The target is a bacterial DUF3658 domain-containing protein.

Target sequence: MTTSEIDDSILSVLGERWKKVARVVVEVAQRTGGTSASQSDNYETISQRIEALVGDGRLEAQGNIKNWRFSEVRRSESGHYKSSQ

Starting antibody Fv, numbered sequentially along each chain: VH: EVQLVESGGGLVQPGGSLRLSCAASGFTIDDYLMHWVRQAPGKGLEWVASIRQEGGFISYADSVKGRFTISADTSKNTAYLQMNSLRAEDTAVYYCARTDPGLGNNPFYPGYAFDYWGQGTLVTVSS VL: DIQMTQSPSSLSASVGDRVTITCRASQSDDDEVAWYQQKPGKAPKLLIYSDDNLHSGVPSRFSGSRSGTDFTLTISSLQPEDFATYYCQQAESFPLTFGQGTKVEIK

Structure prediction before any mutation:
């Protein structure tokens, strides 16, 4: 799976409402159909893409997003894409 | 035995400040979500703020953002609510509560239910 | 923000009655709901978490259920100690929100 495909899947499960990072990771992993032999590696890959999307300004975060159970993300308002260039 | 004991309530003028304390015993607060919930006289419950010291999670209700600060001191096993720029509508009993992140079996994780509450402390904001 | 619309706002019942209280969430998400009991002058007490899980020490006459965005607290046989105000809470995502409460009174 490409970085772009993972990013699109993350964005597809998020909207304006805050959502637990742990829920995003599990939902994206289920939707992308990763192999059962590397499920924890798939979760970590998705988590790293969430971090990247927060760093790019495409997602907002509250809490430390490395702590999946006690952090939340949501889509940023339109226009944040310009600030990440 | 899990216990939460609030203190620091009282009478204060509008624009004034108070600091509430929530002393915890029977558990260490650093691994739990700690919350403040208020109830105006004769009214329902309103969530105010939450903190998890481990990991640095903090969230506020819109009605208190910029005026209230939640914090925790793990060495004293105590959570705090610093309330500044107080208004008449802040008059309420303030409860401390916790969320046990290990509570229940959820396919993704436990939710944010408040499994233990303190007795409450009254804050009155009046001229 | 998820708003919880609780109904009824009050009800009168007799000991032994079956009591049903409903909360409706404003959005169709995978929300989780908790239920609390509050007696006058006391703090709330957790009854049900994650829609239908009984908290430790809560009598089995209390139960929770869910149908879509409708969440229900049921007391199968009302006891004298159950006359109180009951609150539902959206417990899935911040900001956390409560229903307005249901007062259960002696008929």
């Amino acid at each position: 799976m490409t970085t772009s495909e993972i990013d699109d899947s993350i964005l597809s499960v998020l909207g304006e409402r805050w959502k637990k990072v742990a829920r995003v990771v599990v939902e994206v992993a289920q939707r992308t159909g990763g192999t059962s032999a590397s499920q924890s590696d798939n979760y970590e890959t998705i988590s790293q893409r969430i971090e990247a999307l927060v760093g790019d300004g495409r997602l907002e975060a509250q809490g430390n997003i490395k702590n999946w159970r006690f952090s939340e993300v949501r889509r940023s308002e339109s226009g944040h894409y310009k600030s990440s260039q | 035995e899990v216990q939460l004991v609030e203190s620091g309530g009282g009478l204060v003028q509008p624009g004034g400040s108070l600091r509430l304390s929530c002393a915890a015993s029977g558990f260490t607060i650093d691994d739990y979500l700690m919350h403040w919930v208020r109830q105006a006289p004769g009214k329902g419950l309103e969530w105010v703020a939450s903190i998890r010291q481990e990991g640095g999670f903090i969230s506020y209700a819109d009605s208190v953002k910029g005026r209230f600060t939640i914090s925790a001191d793990t060495s004293k096993n105590t959570a705090y609510l610093q309330m500044n720029s107080l208004r008449a509508e802040d008059t309420a009993v303030y409860y401390c509560a916790r969320t046990d992140p290990g509570l229940g079996n959820n396919p993704f994780y436990p939710g944010y239910a408040f499994d233990y509450w303190g007795q409450g402390t009254l804050v009155t904001v009046s001229s | 923000d998820i708003q919880m619309t609780q109904s009824p706002s009050s009800l009168s019942a007799s000991v032994g009655d079956r009591v049903t209280i409903t909360c409706r969430a404003s959005q169709s998400d995978d929300d989780e709901v908790a239920w609390y009991q509050q007696k006058p002058g006391k703090a709330p007490k957790l009854l049900i978490y994650s829609d239908d899980n009984l908290h430790s020490g809560v009598p089995s006459r209390f139960s929770g259920s869910r149908s879509g965005t409708d969440f229900t607290l049921t007391i199968s046989s009302l006891q004298p100690e159950d006359f109180a105000t009951y609150y539902c809470q959206q417990a899935e995502s911040f900001p956390l929100t409560f229903g307005q409460g249901t007062k259960v009174e002696i008929k």

Every structure and effect on binding here is a computational prediction from a modelled interface, and none is measured.

## Trial 1: heavy-chain F108G

Heavy-chain F108G removes a CDR-H3 phenyl ring that rests against target V26. The mutation is predicted to harm binding, so the starting design remains the incumbent. The variant cannot be placed reliably on the target, which leaves no contacts to inspect. Glycine plausibly both gives up hydrophobic surface and loosens the loop.

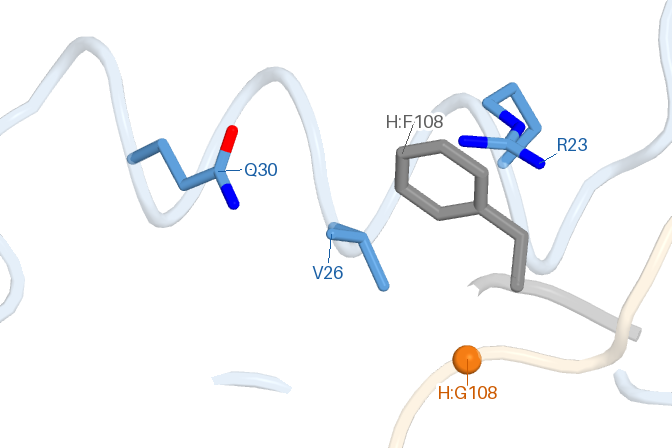
Heavy-chain F108G, with the old side chain in gray, the new residue in orange and target R23, V26 and Q30 in blue. The close-ups each come from a single predicted structure, whose polar contacts are dashed; the text counts only contacts that most of the models share.

## Trial 2: light-chain S93W

Light-chain S93W puts an indole in CDR-L3, where the serine hydrogen-bonds to target R17. Predicted binding strength shrinks sharply, and the serine stays. No trustworthy pose emerges, but a site that suits a small polar residue may have no room for tryptophan.

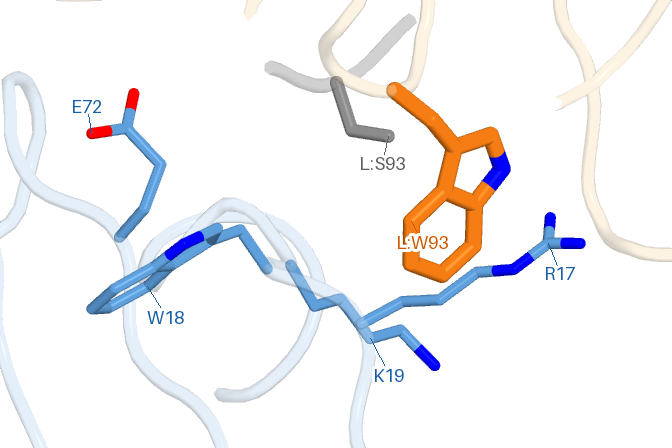
Light-chain S93W with target R17, W18, K19 and E72.

## Trial 3: heavy-chain Y109A and light-chain D30E

Heavy-chain Y109A trims a CDR-H3 tyrosine lying against target A22 and R23, while light-chain D30E lengthens a CDR-L1 acid near the similarly charged target E27. Of the two designs, the incumbent is the better predicted binder, and neither mutation is kept. The variant's placement is uncertain. Lost packing on the target helix or greater repulsion between the acids could be responsible, and this trial cannot separate them.

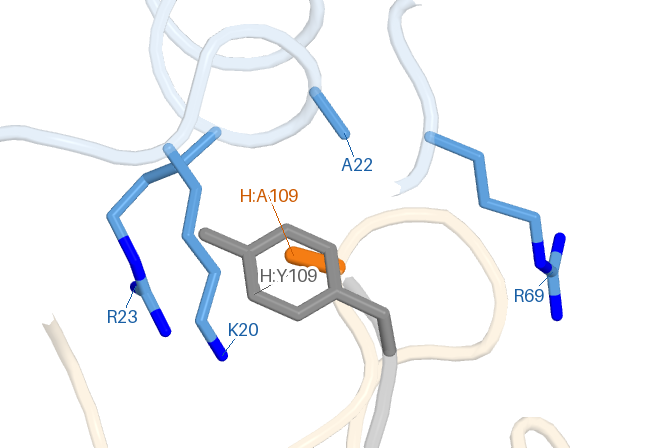
Heavy-chain Y109A with target K20, A22, R23 and R69.

## Trial 4: light-chain F94H

Light-chain F94H changes a CDR-L3 residue that leans on target E72 and hydrogen-bonds to it through the backbone. With the mutation applied, binding is expected to be greatly enhanced, and the variant becomes the incumbent. Histidine keeps the packing and now bonds to target E72 through its side chain. The likely advantage is that imidazole is still a flat ring but can also donate a hydrogen bond to a carboxylate.

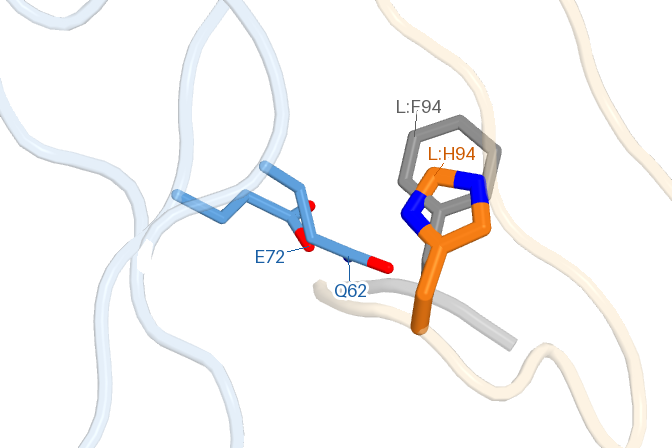
Light-chain F94H with target Q62 and E72.

## Trial 5: light-chain P95V

Light-chain P95V replaces the next residue in CDR-L3, a proline with no persistent target contact. For predicted binding this is very harmful, and the proline is retained. There is no dependable pose to explain the loss. Proline here commonly sets the CDR-L3 turn, so it may be positioning its neighbours, including light-chain H94.

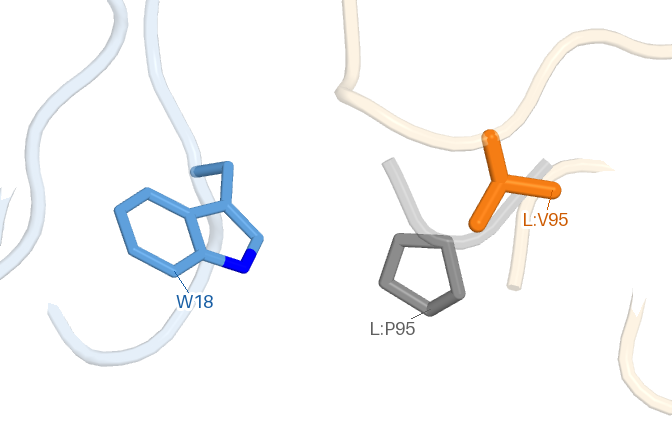
Light-chain P95V with target W18.

## Trial 6: heavy-chain P110Y

Heavy-chain P110Y replaces a CDR-H3 proline that, in the incumbent, touches target F70 and makes a backbone hydrogen bond to target K20. Computed binding strength grows, and the mutation is carried forward.

The tyrosine preserves both contacts, lies against target R69 and hydrogen-bonds to that residue's backbone. Heavy-chain N106 also gains a backbone bond to target R69, while target R23 picks up a salt bridge from light-chain E32 and packing from light-chain E92. Heavy-chain L33 loses touch with target F70. The gain probably reflects a longer side chain that offers both a ring and a hydroxyl, helped by the adjustments around it.

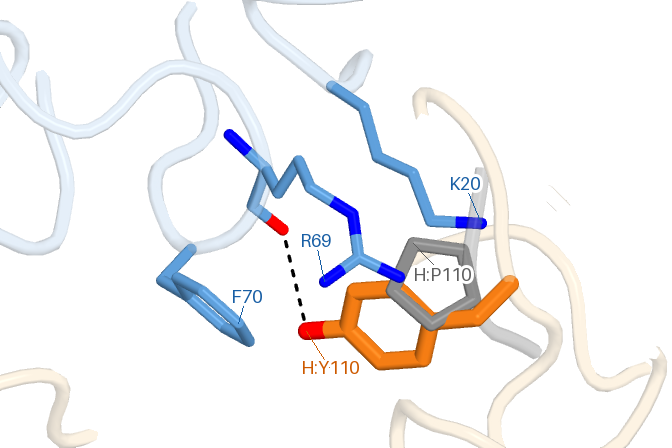
Heavy-chain P110Y with target K20, R69 and F70.

## Trial 7: heavy-chain F108G

Heavy-chain F108G is now made in a design where the phenylalanine sits against target Y43. Between this variant and the incumbent, the prediction favors the incumbent by a wide margin. The glycine only grazes target A22, and heavy-chain P101, N106 and P107 all lose their backbone hydrogen bonds to target R69. The ring therefore seems to brace much of CDR-H3, which would also fit trial 1.

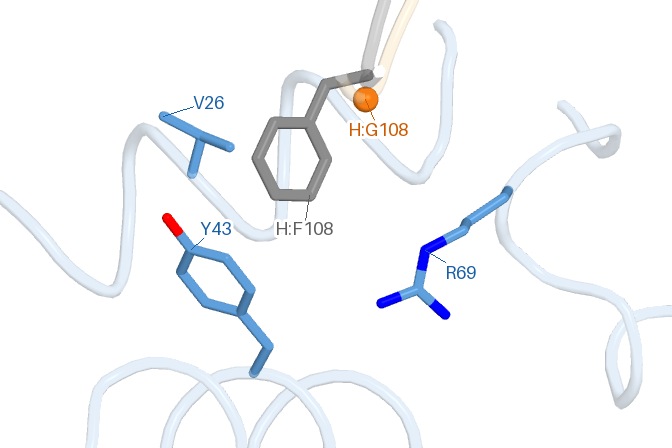
Heavy-chain F108G with target V26, Y43 and R69.

## Trial 8: heavy-chain P101W

Heavy-chain P101W enlarges a CDR-H3 residue that contacts target F70 and bonds through its backbone to target R69. With tryptophan in place, modelled binding is greatly reduced, so the incumbent stands.

The indole still reaches target F70, and light-chain E32 gains a salt bridge to target K20. However, heavy-chain N106 and P107 lose their backbone bonds to target R69, and heavy-chain S59 loses its hydrogen bond to target Q62. Extra bulk, or the loss of proline's constraint, probably shifts how the loops sit.

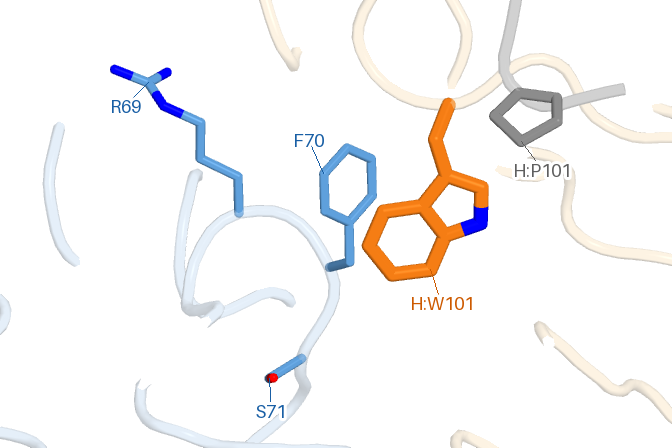
Heavy-chain P101W with target R69, F70 and S71.

## Trial 9: heavy-chain A113V

Heavy-chain A113V adds bulk to a CDR-H3 alanine that has no stable contact with the target. The mutation is essentially inconsequential for predicted binding and is not adopted. Valine does not engage the target either, so the position apparently tolerates a modest enlargement without profiting from it.

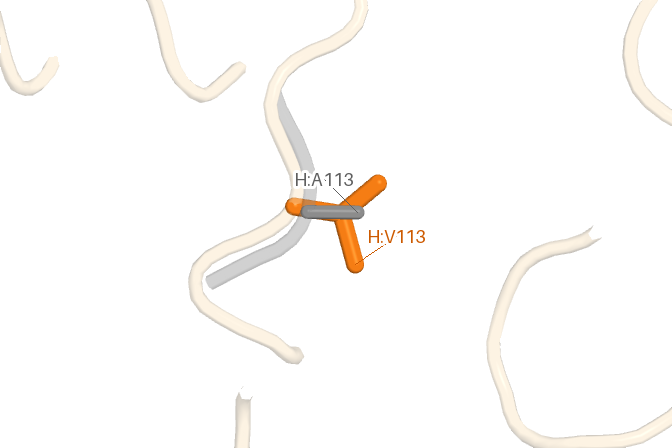
Heavy-chain A113V, with no target residue near enough to draw.

## Trial 10: heavy-chain L33F and Y109D

Heavy-chain L33F alters a CDR-H1 leucine that no longer holds a target contact, and heavy-chain Y109D replaces the tyrosine covering target A22, R23 and V26. Predicted binding strength rises, and both mutations enter the incumbent.

The new phenylalanine meets target F70, and the aspartate forms a salt bridge with target K20. Heavy-chain F108 adds packing on target R69, as does heavy-chain Y110 on target K20. In exchange, heavy-chain P101 and N106 give up their backbone bonds to target R69, and light-chain E32 its salt bridge to target R23. Aromatic packing and charge pairing are both plausible gains, but neither mutation can be credited alone.

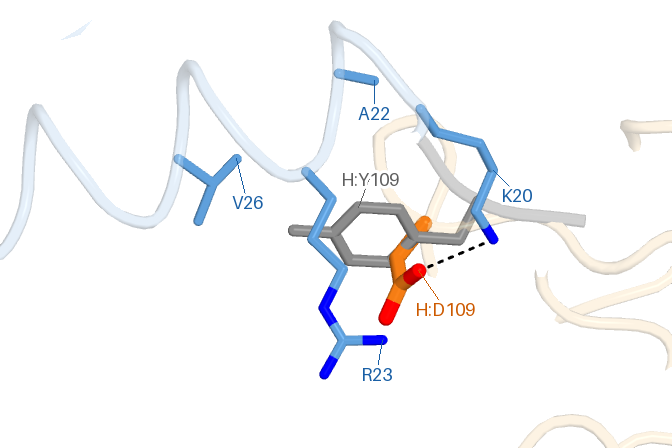
Heavy-chain Y109D with target K20, A22, R23 and V26.

## Trial 11: heavy-chain Y112G

Heavy-chain Y112G removes a CDR-H3 side chain that lies against target K20 and E72 and hydrogen-bonds to the latter. Of the pair, the incumbent is by far the better modelled binder and is retained.

Glycine makes no lasting contact. Heavy-chain Y110 loses its bond to the backbone of target R69, and light-chain D30 its salt bridge to target R23, although light-chain E92 gains packing on target K20. Tyrosine probably suits this charged patch because its ring can cover the aliphatic parts of the side chains while its hydroxyl meets the carboxylate.

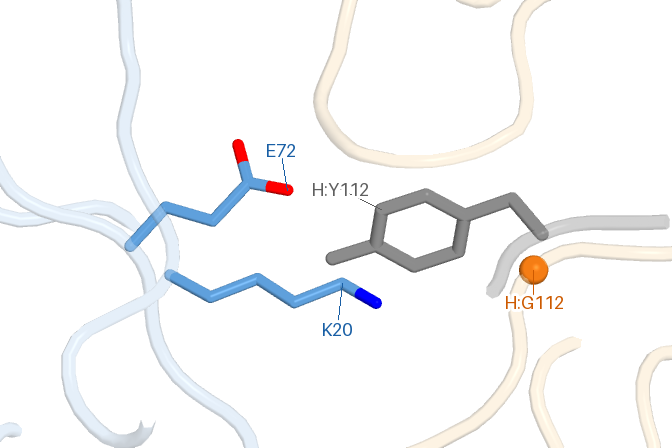
Heavy-chain Y112G with target K20 and E72.

## Trial 12: heavy-chain S59L

Heavy-chain S59L replaces the CDR-H2 serine that hydrogen-bonds to target Q62. With leucine there, binding is expected to be reduced, and the serine is kept.

Leucine settles against target W18 and Q62, and backbone bonds appear from heavy-chain I58 to target Q62 and from heavy-chain P101 to target R69. But heavy-chain F108 comes away from target W68 and R69, heavy-chain Y110 leaves target F70, and heavy-chain K65 approaches the likewise positive target R74. The local gain seems to be outweighed by poorer seating elsewhere.

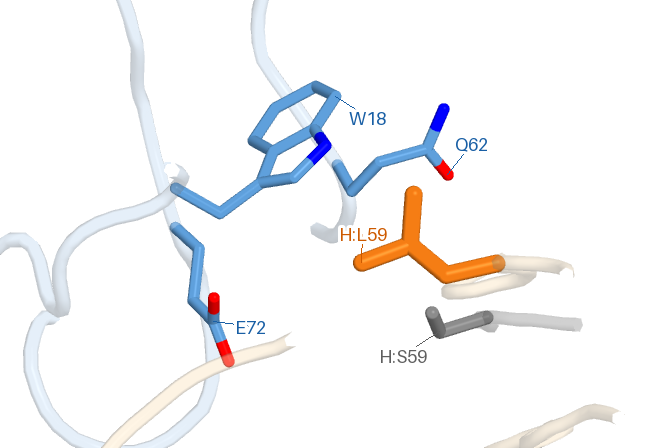
Heavy-chain S59L with target W18, Q62 and E72.

## Trial 13: heavy-chain I58G

Heavy-chain I58G strips the side chain from a CDR-H2 residue that only brushes target Q62. The computed effect on binding is harmful, and the mutation is dropped. Glycine brushes the same residue, yet heavy-chain F108 loses target V26 and Y43, and light-chain D30 loses its salt bridge to target R23. The effect looks indirect, perhaps because isoleucine supports the shape of CDR-H2.

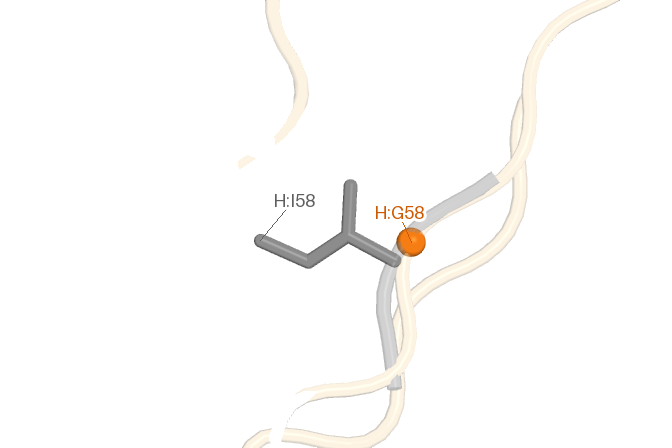
Heavy-chain I58G, with no target residue close enough to show.

## Trial 14: heavy-chain Y110P

Heavy-chain Y110P restores the original proline where tyrosine contacts target K20 and F70 and hydrogen-bonds with target K20 and R69. Predicted binding strength falls, so the tyrosine remains. Proline now has no consistent target contact, heavy-chain F108 parts from target R69, and the salt bridge from light-chain D30 to target R23 disappears. Together with trial 6, this suggests that the tyrosine's reach matters in both backgrounds.

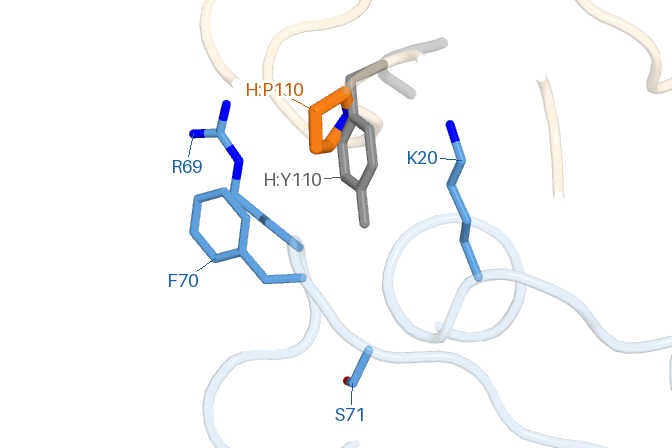
Heavy-chain Y110P with target K20, R69, F70 and S71.

## Trial 15: light-chain D30Q

Light-chain D30Q neutralizes the aspartate that rests against target R23 and forms a salt bridge with it. Neither design is clearly the better predicted binder, and the incumbent stays. Glutamine keeps no regular contact with the target, so this salt bridge appears dispensable, possibly because light-chain E92 also pairs with that arginine.

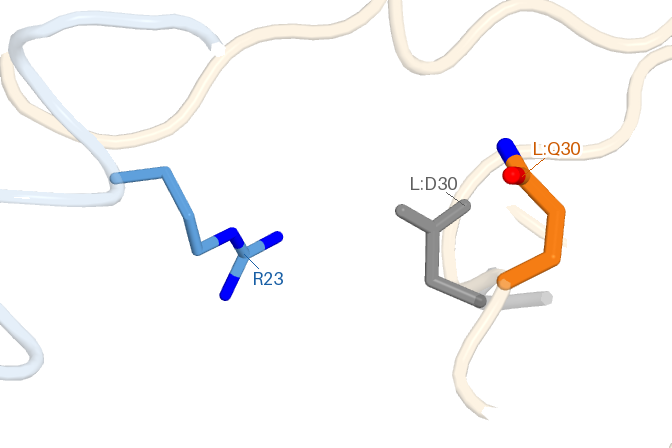
Light-chain D30Q with target R23.

## Trial 16: heavy-chain F33V

Heavy-chain F33V puts a short branched side chain in place of the ring touching target F70. With this mutation, expected binding is much reduced, and phenylalanine is retained.

Valine falls short of the target. Heavy-chain P101 regains its backbone bond to target R69, but heavy-chain F108 and Y112 lose packing on target R69 and E72 respectively, and light-chain D30 loses its salt bridge. A large side chain here probably helps seat the wider interface, though a comparison with valine does not tell us how much phenylalanine gained over leucine.

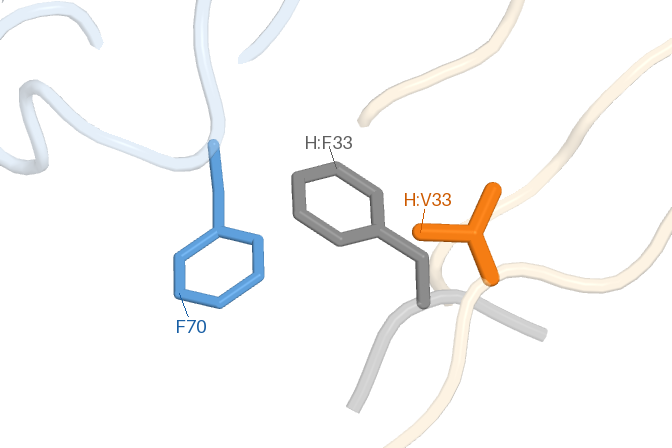
Heavy-chain F33V with target F70.

## The best design and what the target wants

The best design is the incumbent from trial 10, carrying light-chain F94H and heavy-chain L33F, Y109D and P110Y. It is predicted to bind far better than the start, and its interface is modelled with confidence.

Final sequence: VH: EVQLVESGGGLVQPGGSLRLSCAASGFTIDDYFMHWVRQAPGKGLEWVASIRQEGGFISYADSVKGRFTISADTSKNTAYLQMNSLRAEDTAVYYCARTDPGLGNNPFDYGYAFDYWGQGTLVTVSS VL: DIQMTQSPSSLSASVGDRVTITCRASQSDDDEVAWYQQKPGKAPKLLIYSDDNLHSGVPSRFSGSRSGTDFTLTISSLQPEDFATYYCQQAESHPLTFGQGTKVEIK

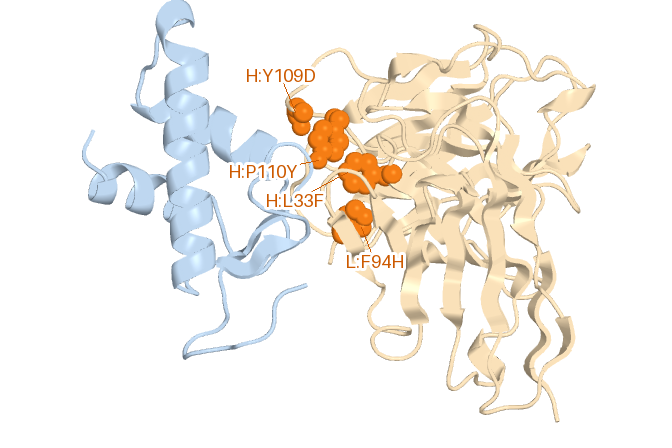
The whole final complex, with the target in pale blue, the binder in pale orange and the side chains that differ from the start as orange spheres.

The predictions favor aromatic side chains around target R69 and F70: heavy-chain F33 and Y110, with heavy-chain F108 extending to target V26, Y43 and W68. At target E72 they favor rings that can donate a hydrogen bond, namely light-chain H94 and heavy-chain Y112. Acids at heavy-chain 109 and light-chain 92 complement the basic patch of target K20 and R23, although neither is tested alone, while the charge at light-chain 30 appears optional.

Small polar residues are preferred over the bulky hydrophobic ones tried at light-chain 93 and heavy-chain 59. The predictions argue against cutting the interface aromatics down to glycine or valine, and against disturbing likely loop supports such as heavy-chain I58 and P101 and light-chain P95, even where these have little contact with the target.